# Fitting a nanobody to a bacterial nucleotidyltransferase domain

The surface this nanobody covers combines helices, strands and loops, with hydrophobic side chains lying among charged ones. It belongs to our target, a polymerase beta nucleotidyltransferase domain-containing protein from Bacteroidota.

Target sequence: MKELRLDIKPRAHITRYVFGSAVYSDTPSDIDVAIIYDRQYVSVEDAIAYRRALVNEMRVLNSMMIDAILLSMEEEMEMAFLENAKYLAF

Starting nanobody: QVQLQESGGGLVQAGGSLRLSCAASGNINRNNIMGWYRQAPGKEREFVASISWRGIAEYADSVKGRFTISRDNAKNTVYLQMNSLKPEDTAVYYCAVMTYSARYDDDDYAYWGQGTQVTVSS

The two are predicted to dock like this:
Amino acid sequence: MKELRLDIKPRAHITRYVFGSAVYSDTPSDIDVAIIYDRQYVSVEDAIAYRRALVNEMRVLNSMMIDAILLSMEEEMEMAFLENAKYLAF
Amino acid sequence: QVQLQESGGGLVQAGGSLRLSCAASGNINRNNIMGWYRQAPGKEREFVASISWRGIAEYADSVKGRFTISRDNAKNTVYLQMNSLKPEDTAVYYCAVMTYSARYDDDDYAYWGQGTQVTVSS
């Protein structure tokens, strides 16, 4: 597994996960990130701004393309996105 | 493969209304999220609205109270009712579907339409 720079500023009520080939491959082409926010405490606009900042910072830190999906906790419960992926919290 | 077809765009006077539709076809997992994004010339594409399979809707602050998103799950179709339109709503509107493939190594989880032009004149 490639060593990734994941020292990204945390935010209360937002959790972040790396998934996809970056978790299990030595030569991933991009870094896939899932960002889950709690709608009770974080507005969709604030969550979008957080995603944008995270993508920009991670792209610079790792010199790689970052693909980030943003879901509320309720949307993830419906989609079960992470249940269908191998992931690492960071 | 997922194909998205937007319709309903056009030219309208400020204060008017338009209704956008987007039908998704192809192999789509259930529990997807459908939504609308827009892009004005020289600007970044921005979020407008989304709706989950169960009907949980989210809106950008700039459209709250004026736009309403809805969906028909039997038809895999999402609608955007746009009321009280302003010149700043002028943009190409893109439909998107977020879904997850059952395949572990499949990174395709977002599909986009070709866009439909909305022009609001004063």

Every structure and binding outcome here comes from prediction, not from measurement. Residues are numbered sequentially along each chain, without an antibody numbering scheme. Edits are always to the binder, and each candidate is compared with the template, the best design up to that point.

## 1. N32Y and E58L

Asn32 in CDR1 has no steady contact. Glu58 in CDR2 forms a salt bridge with target Arg39 and rests against target Val44. Are N32Y and E58L neutral for binding?

No, they are predicted to be highly detrimental. No reliable binding pose emerges. Leucine cannot form the salt bridge, but this result does not show which edit is responsible.

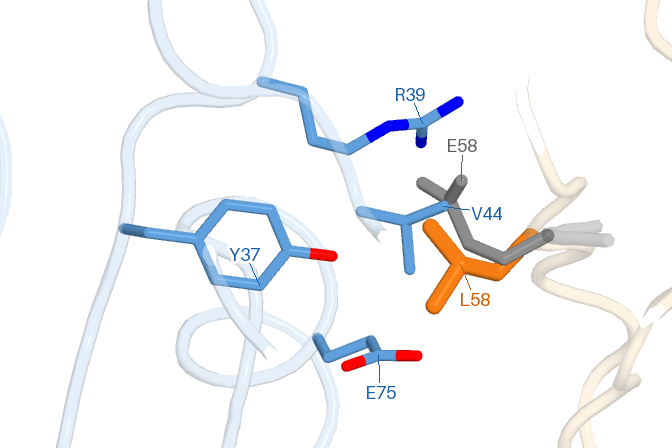
E58L near target Arg39 and Val44, with the old side chain gray, the new one orange and target residues blue. Here and below, any dashes link polar atoms that lie close in one sampled model; the text goes by what most predictions agree on, which may be fewer bonds.

## 2. R54Y and E58W

In CDR2, Arg54 lies against target Glu78 and hydrogen-bonds to it through the backbone, while Glu58 pairs with target Arg39. Do R54Y and E58W reduce affinity?

Yes, predicted affinity falls sharply. The model cannot place this candidate with confidence. Two large aromatic rings may be hard to accommodate here, though either could be the problem.

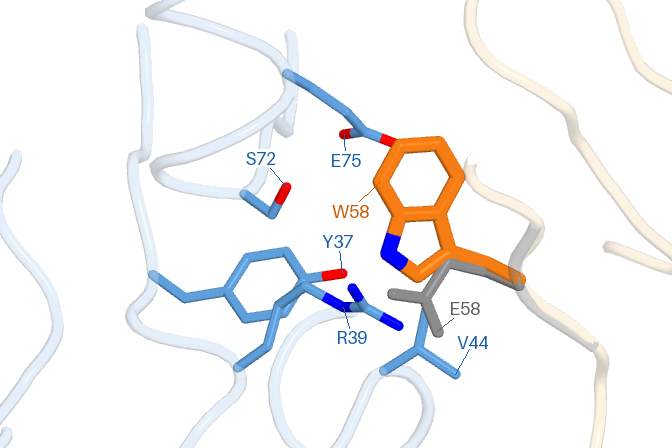
E58W overlaid on the template's pose, near target Arg39, Val44 and Glu75.

## 3. R54G and D108G

Arg54 contacts target Glu78, whereas Asp108 in CDR3 has no stable partner. If the template acquires R54G and D108G, which way does binding move?

Upward, the prediction says, and this becomes the template. Gly54 keeps the bond to Glu78, which needs no side chain, and Gly108 grazes target Arg51, Ala68 and Ile69.

The pose shifts. Binder Ala57 gains a backbone hydrogen bond to target Arg39, and Met98 and Tyr104 reach target Leu71 and Ile69. Binder Trp53 loses its Glu78 bond, and Tyr109 leaves target Phe19 and Phe81. Smaller residues may let the loops settle more comfortably.

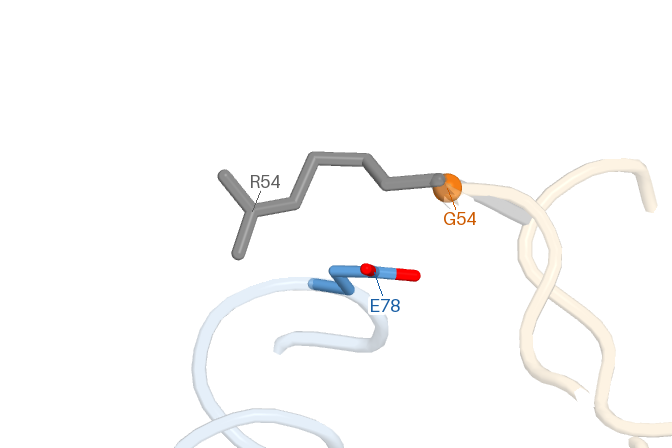
R54G beside target Glu78.

## 4. G54R, A102K and G108L

Gly54 bonds to target Glu78. In CDR3, Ala102 brushes target Asp67, and Gly108 brushes target Arg51, Ala68 and Ile69. Is the G54R, A102K and G108L candidate an improvement?

No, it is a large step backward in predicted binding. It finds no convincing pose. All three edits enlarge small residues near the target, so crowding is plausible, although the starting design does accommodate Arg54.

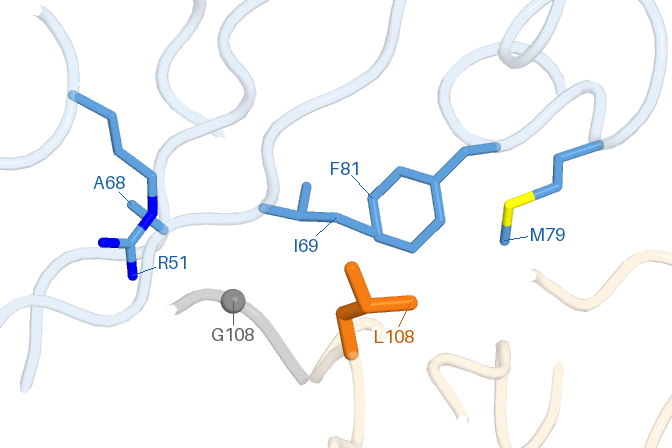
G108L overlaid on the template's pose, near target Arg51, Ala68 and Ile69.

## 5. A57E and D106Q

The backbone of Ala57 in CDR2 bonds to target Arg39. Asp106 in CDR3 makes a backbone hydrogen bond to target Arg51 and a salt bridge with target Arg59. True or false: A57E and D106Q cost some binding.

False; predicted binding is about the same, and the template stays. Glu57 keeps the backbone bond, while Gln106 only skims target Asp67 and Ala68. New contacts, from binder Ile56 to target Glu75 and binder Gly108 to target Ala68, may offset the losses.

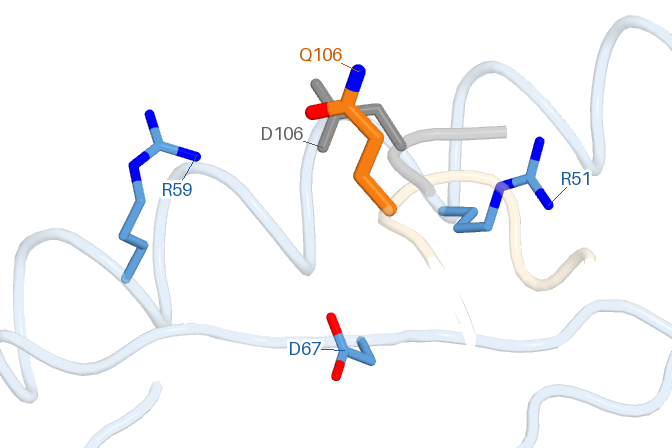
D106Q with target Arg51, Arg59 and Asp67.

## 6. N31R, S52L and Y100D

Asn31 in CDR1 and Ser52 in CDR2 both hydrogen-bond to target Glu78. Tyr100 in CDR3 bonds to the backbone of target Met79 and leans on target Phe81. Are N31R, S52L and Y100D neutral?

No, the model finds them severely detrimental. No dependable pose remains. Leucine lacks serine's hydroxyl, and aspartate brings charge to a hydrophobic patch; either could contribute.

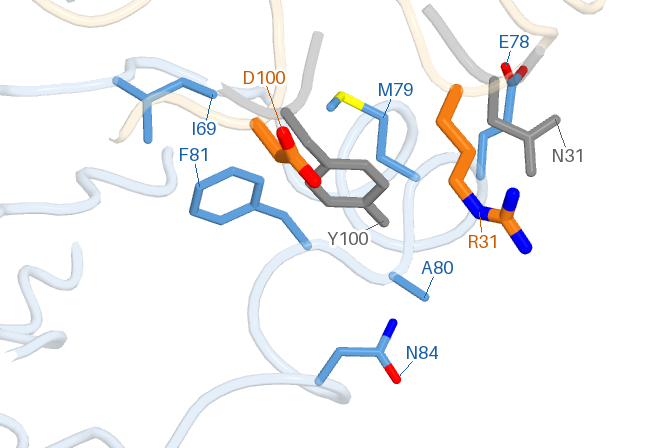
Y100D and N31R overlaid on the template's pose, near target Glu78, Met79 and Phe81.

## 7. E58L and Y100P

Glu58 still pairs with target Arg39 and touches Val44, and Tyr100 contacts target Met79 and Phe81. Do E58L and Y100P reduce affinity?

No, predicted affinity increases, and both enter the template. Leu58 packs against Arg39 and Val44, and Pro100 against Met79 and Phe81. Binder Trp53 and Tyr104 gain backbone bonds to target Glu78 and Asp67, while binder Asn31 loses its Glu78 bond.

Nonpolar packing appears to serve at both positions, and proline may steady CDR3. E58L also appears in candidate 1, so its effect evidently depends on the surrounding sequence.

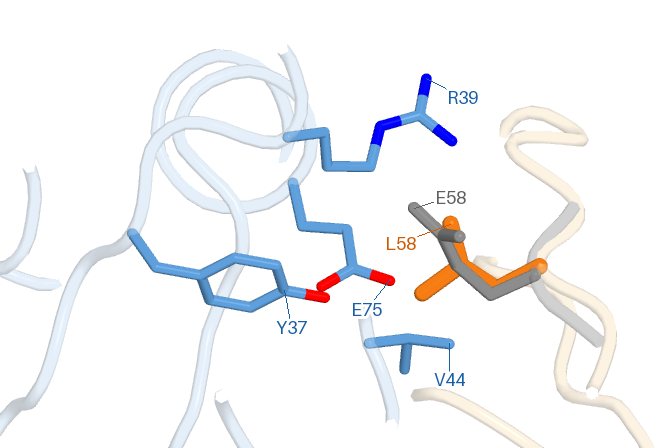
E58L with target Tyr37, Arg39 and Val44.

## 8. M98G, A102S and R103F

In CDR3, Met98 rests on target Ile69, Ala102 has no steady partner, and Arg103 forms salt bridges with target Asp30 and Asp67. With M98G, A102S and R103F, which way does binding move?

Upward, according to the model, giving a new template. None of the new residues makes a steady contact, but the pose shifts. Binder Pro100 now packs against target Ile69 and Leu71 and makes a backbone-to-backbone hydrogen bond with target Leu70. Binder Asn31, Ile33 and Tyr104 each lose a contact.

The gain seems indirect: the edits together may let CDR3 seat against the target's strand.

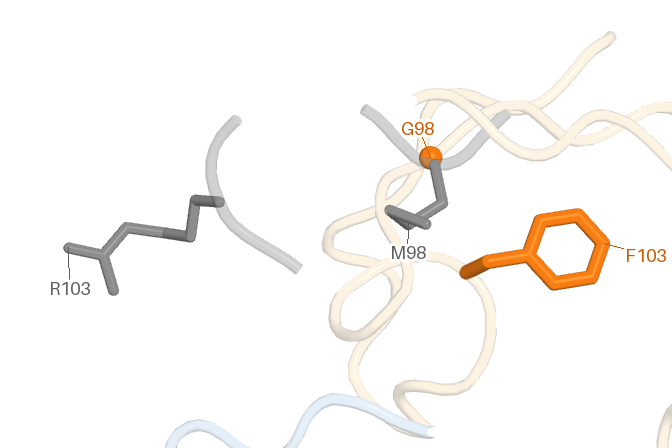
R103F and M98G, with the old binder overlaid on the new pose and no target residue close enough to draw.

## 9. T99N and D106P

In CDR3, Thr99 has no steady contact, while Asp106 now lies against target Arg52 in a salt bridge. Is the T99N and D106P candidate an improvement?

No, it is predicted to be far weaker. Its pose is uncertain. Proline removes the charge, but its restriction of the backbone may matter more, since candidate 5 tolerates an uncharged residue here.

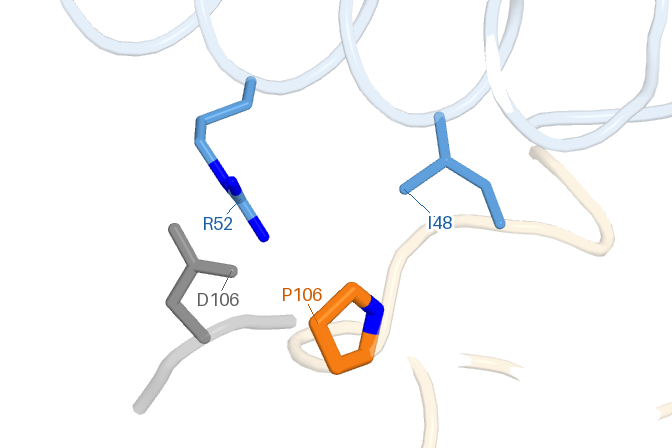
D106P overlaid on the template's pose, near target Ile48 and Arg52.

## 10. W53N and Y104L

Trp53 in CDR2 only grazes target Glu78. Tyr104 in CDR3 packs against target Ile48, Arg51 and Leu70, with a backbone bond to Arg51. True or false: W53N and Y104L cost some binding.

True, much of the predicted binding is lost. Asn53 still grazes Glu78. Leu104 keeps Ile48 and Leu70 but loses Arg51, and binder Asp106 no longer packs against target Arg52. Leucine probably fills this site less well than a broad ring, though losing tryptophan may also matter.

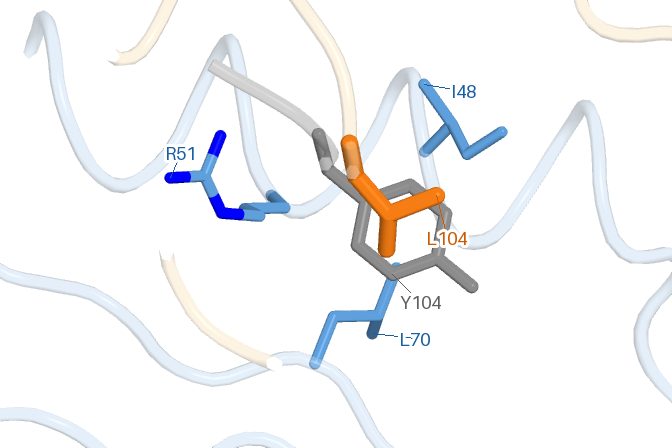
Y104L with target Ile48, Arg51 and Leu70.

## 11. W53A and P100I

Trp53 has only its light contact with target Glu78. Pro100 sits on target Ile69, Leu71 and Met79 and bonds to the Leu70 backbone. Are W53A and P100I neutral?

No, they are computed to be strongly detrimental. The candidate has no trustworthy pose. Isoleucine is hydrophobic but may not preserve the loop shape that proline sets. Alternatively, Trp53 may support the binder's own structure.

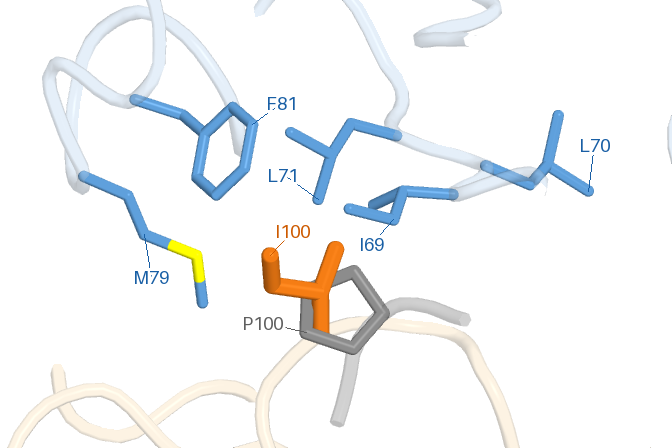
P100I with target Ile69, Leu70, Leu71 and Met79.

## 12. N31T and Y104E

Asn31 now has no steady contact, while Tyr104 spans target Ile48, Arg51 and Leu70. Do N31T and Y104E reduce affinity?

Yes, modelled affinity drops steeply. Thr31 brushes target Met79, and Glu104 hardly reaches Ile48 and Leu70. Binder Pro100 loses target Ile69 and Leu70, and binder Ser101 loses its bond to target Asp67. A carboxylate likely suits this hydrophobic site poorly, loosening the neighboring loop.

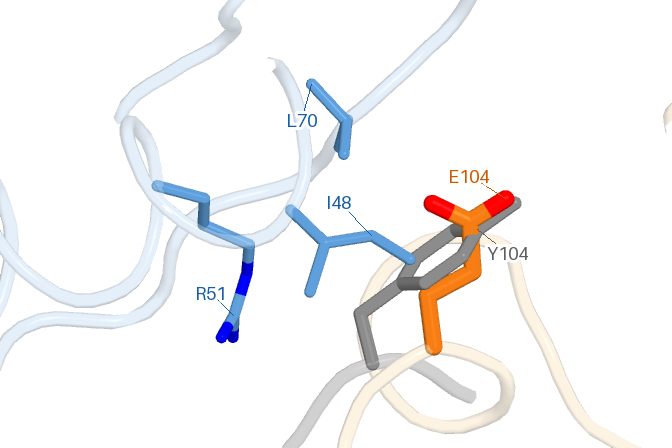
Y104E with target Ile48, Arg51 and Leu70.

## 13. I33V, D106G and Y109R

Ile33 in CDR1 skims target Glu75 and Met79, Asp106 pairs with target Arg52, and Tyr109 in CDR3 has no steady contact. With I33V, D106G and Y109R, which way does binding move?

Probably nowhere; the prediction is about level, so the template stays. Val33 skims only Met79, and Gly106 loses Arg52. Arg109 forms a salt bridge with target Asp67 but sits near the like-charged target Arg51. Gains and losses may cancel.

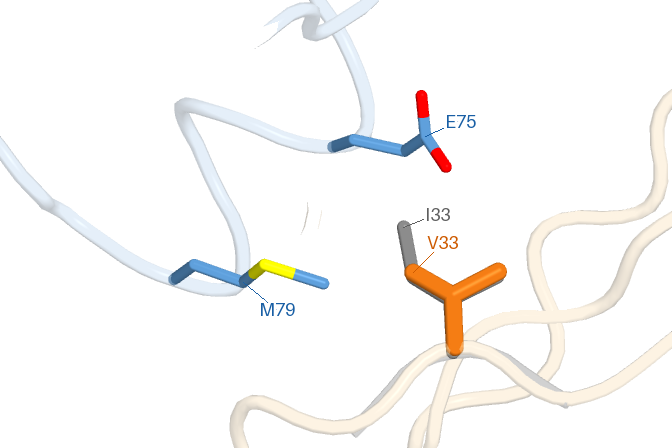
I33V with target Glu75 and Met79.

## 14. R30L, A57Y and D106Y

Arg30 in CDR1 brushes target Glu78 and Met79, Ala57 bonds to target Arg39, and Asp106 pairs with target Arg52. Is the R30L, A57Y and D106Y candidate an improvement?

No, predicted binding is far worse. Leu30 has no steady contact, Tyr57 keeps the backbone bond, and Tyr106 packs against target Ile48 and Arg52. Binder Ser101 loses its bond to target Asp67. Candidate 13 manages without the Arg52 salt bridge, so added bulk or the loss of Arg30 seems a likelier cause.

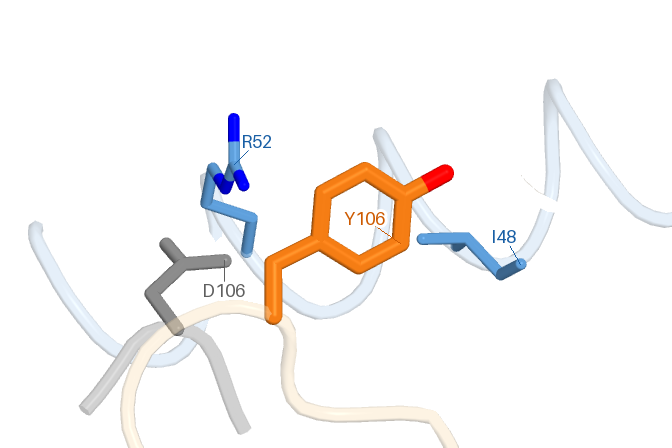
D106Y with target Ile48 and Arg52.

## 15. N32Y and T99N

Neither Asn32 in CDR1 nor Thr99 in CDR3 steadily contacts the target. True or false: N32Y and T99N cost some binding.

False; predicted binding is retained, and the template stays. Neither new residue engages the target, though binder Tyr104 stops packing against target Arg51. This tolerance of T99N points to D106P as the likely problem in candidate 9.

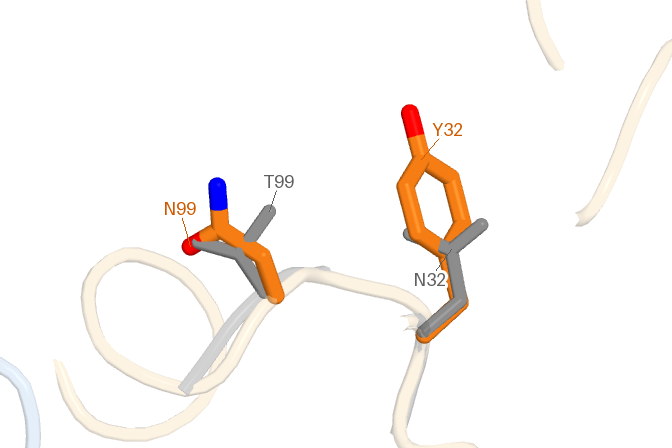
N32Y and T99N, with no target residue close enough to draw.

## 16. R30Y, L58M and S101A

Arg30 brushes target Glu78 and Met79, and Leu58 packs against target Arg39 and Val44. Ser101 in CDR3 touches target Ile69 and hydrogen-bonds to target Asp67 and, through its backbone, Arg51. Are R30Y, L58M and S101A neutral?

No, they are predicted to be detrimental. Tyr30 has no steady contact, while Met58 adds target Tyr37. Ala101 keeps Arg51 and Ile69 but loses Asp67, and binder Tyr104 loses its Arg51 packing. The missing hydroxyl is a plausible cause, though no candidate isolates it.

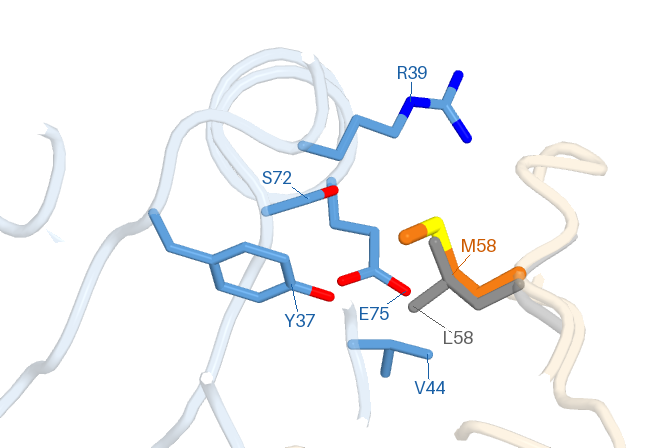
L58M with target Tyr37, Arg39 and Val44.

## What this target wants from a binder

Candidate 8 is the best design, carrying R54G, E58L, M98G, Y100P, A102S, R103F and D108G. It is predicted to bind far better than the start, with a confidently modelled interface.

Final nanobody: QVQLQESGGGLVQAGGSLRLSCAASGNINRNNIMGWYRQAPGKEREFVASISWGGIALYADSVKGRFTISRDNAKNTVYLQMNSLKPEDTAVYYCAVGTPSSFYDDDGYAYWGQGTQVTVSS

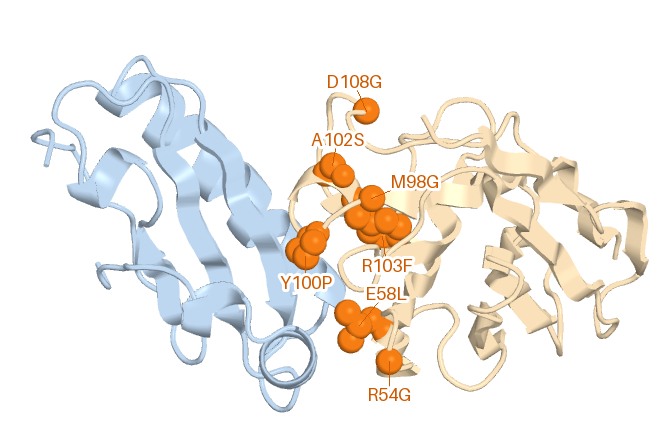
The final complex, with the target pale blue, the binder pale orange and side chains that differ from the start as orange spheres.

Because the edits come in groups, individual preferences remain inferences. In CDR3, the predictions favor proline at 100 against target Ile69, Leu71 and Met79, a hydroxyl at 101 for target Asp67, and a broad aromatic ring at 104 across target Ile48, Arg51 and Leu70. Binder Asp105 and Asp106 pair with target Arg51 and Arg52, although the latter bridge appears replaceable.

In CDR2, they favor serine at 52 and glycine at 54 for hydrogen bonds to target Glu78, with hydrophobic Ile56 against target Glu74 and Glu75 and Leu58 against target Arg39 and Val44. The backbone at 57 also bonds to Arg39, and framework Phe47 covers target Val44 and Ile48.

The predictions argue against acidic residues at 100 or 104, proline at 106, and enlarging the glycines at 54 and 108. They also suggest caution in replacing Trp53 or Arg30, despite their light contacts. Overall, they favor loops that fit closely through backbone bonds and hydrophobic packing, even at the cost of a salt bridge.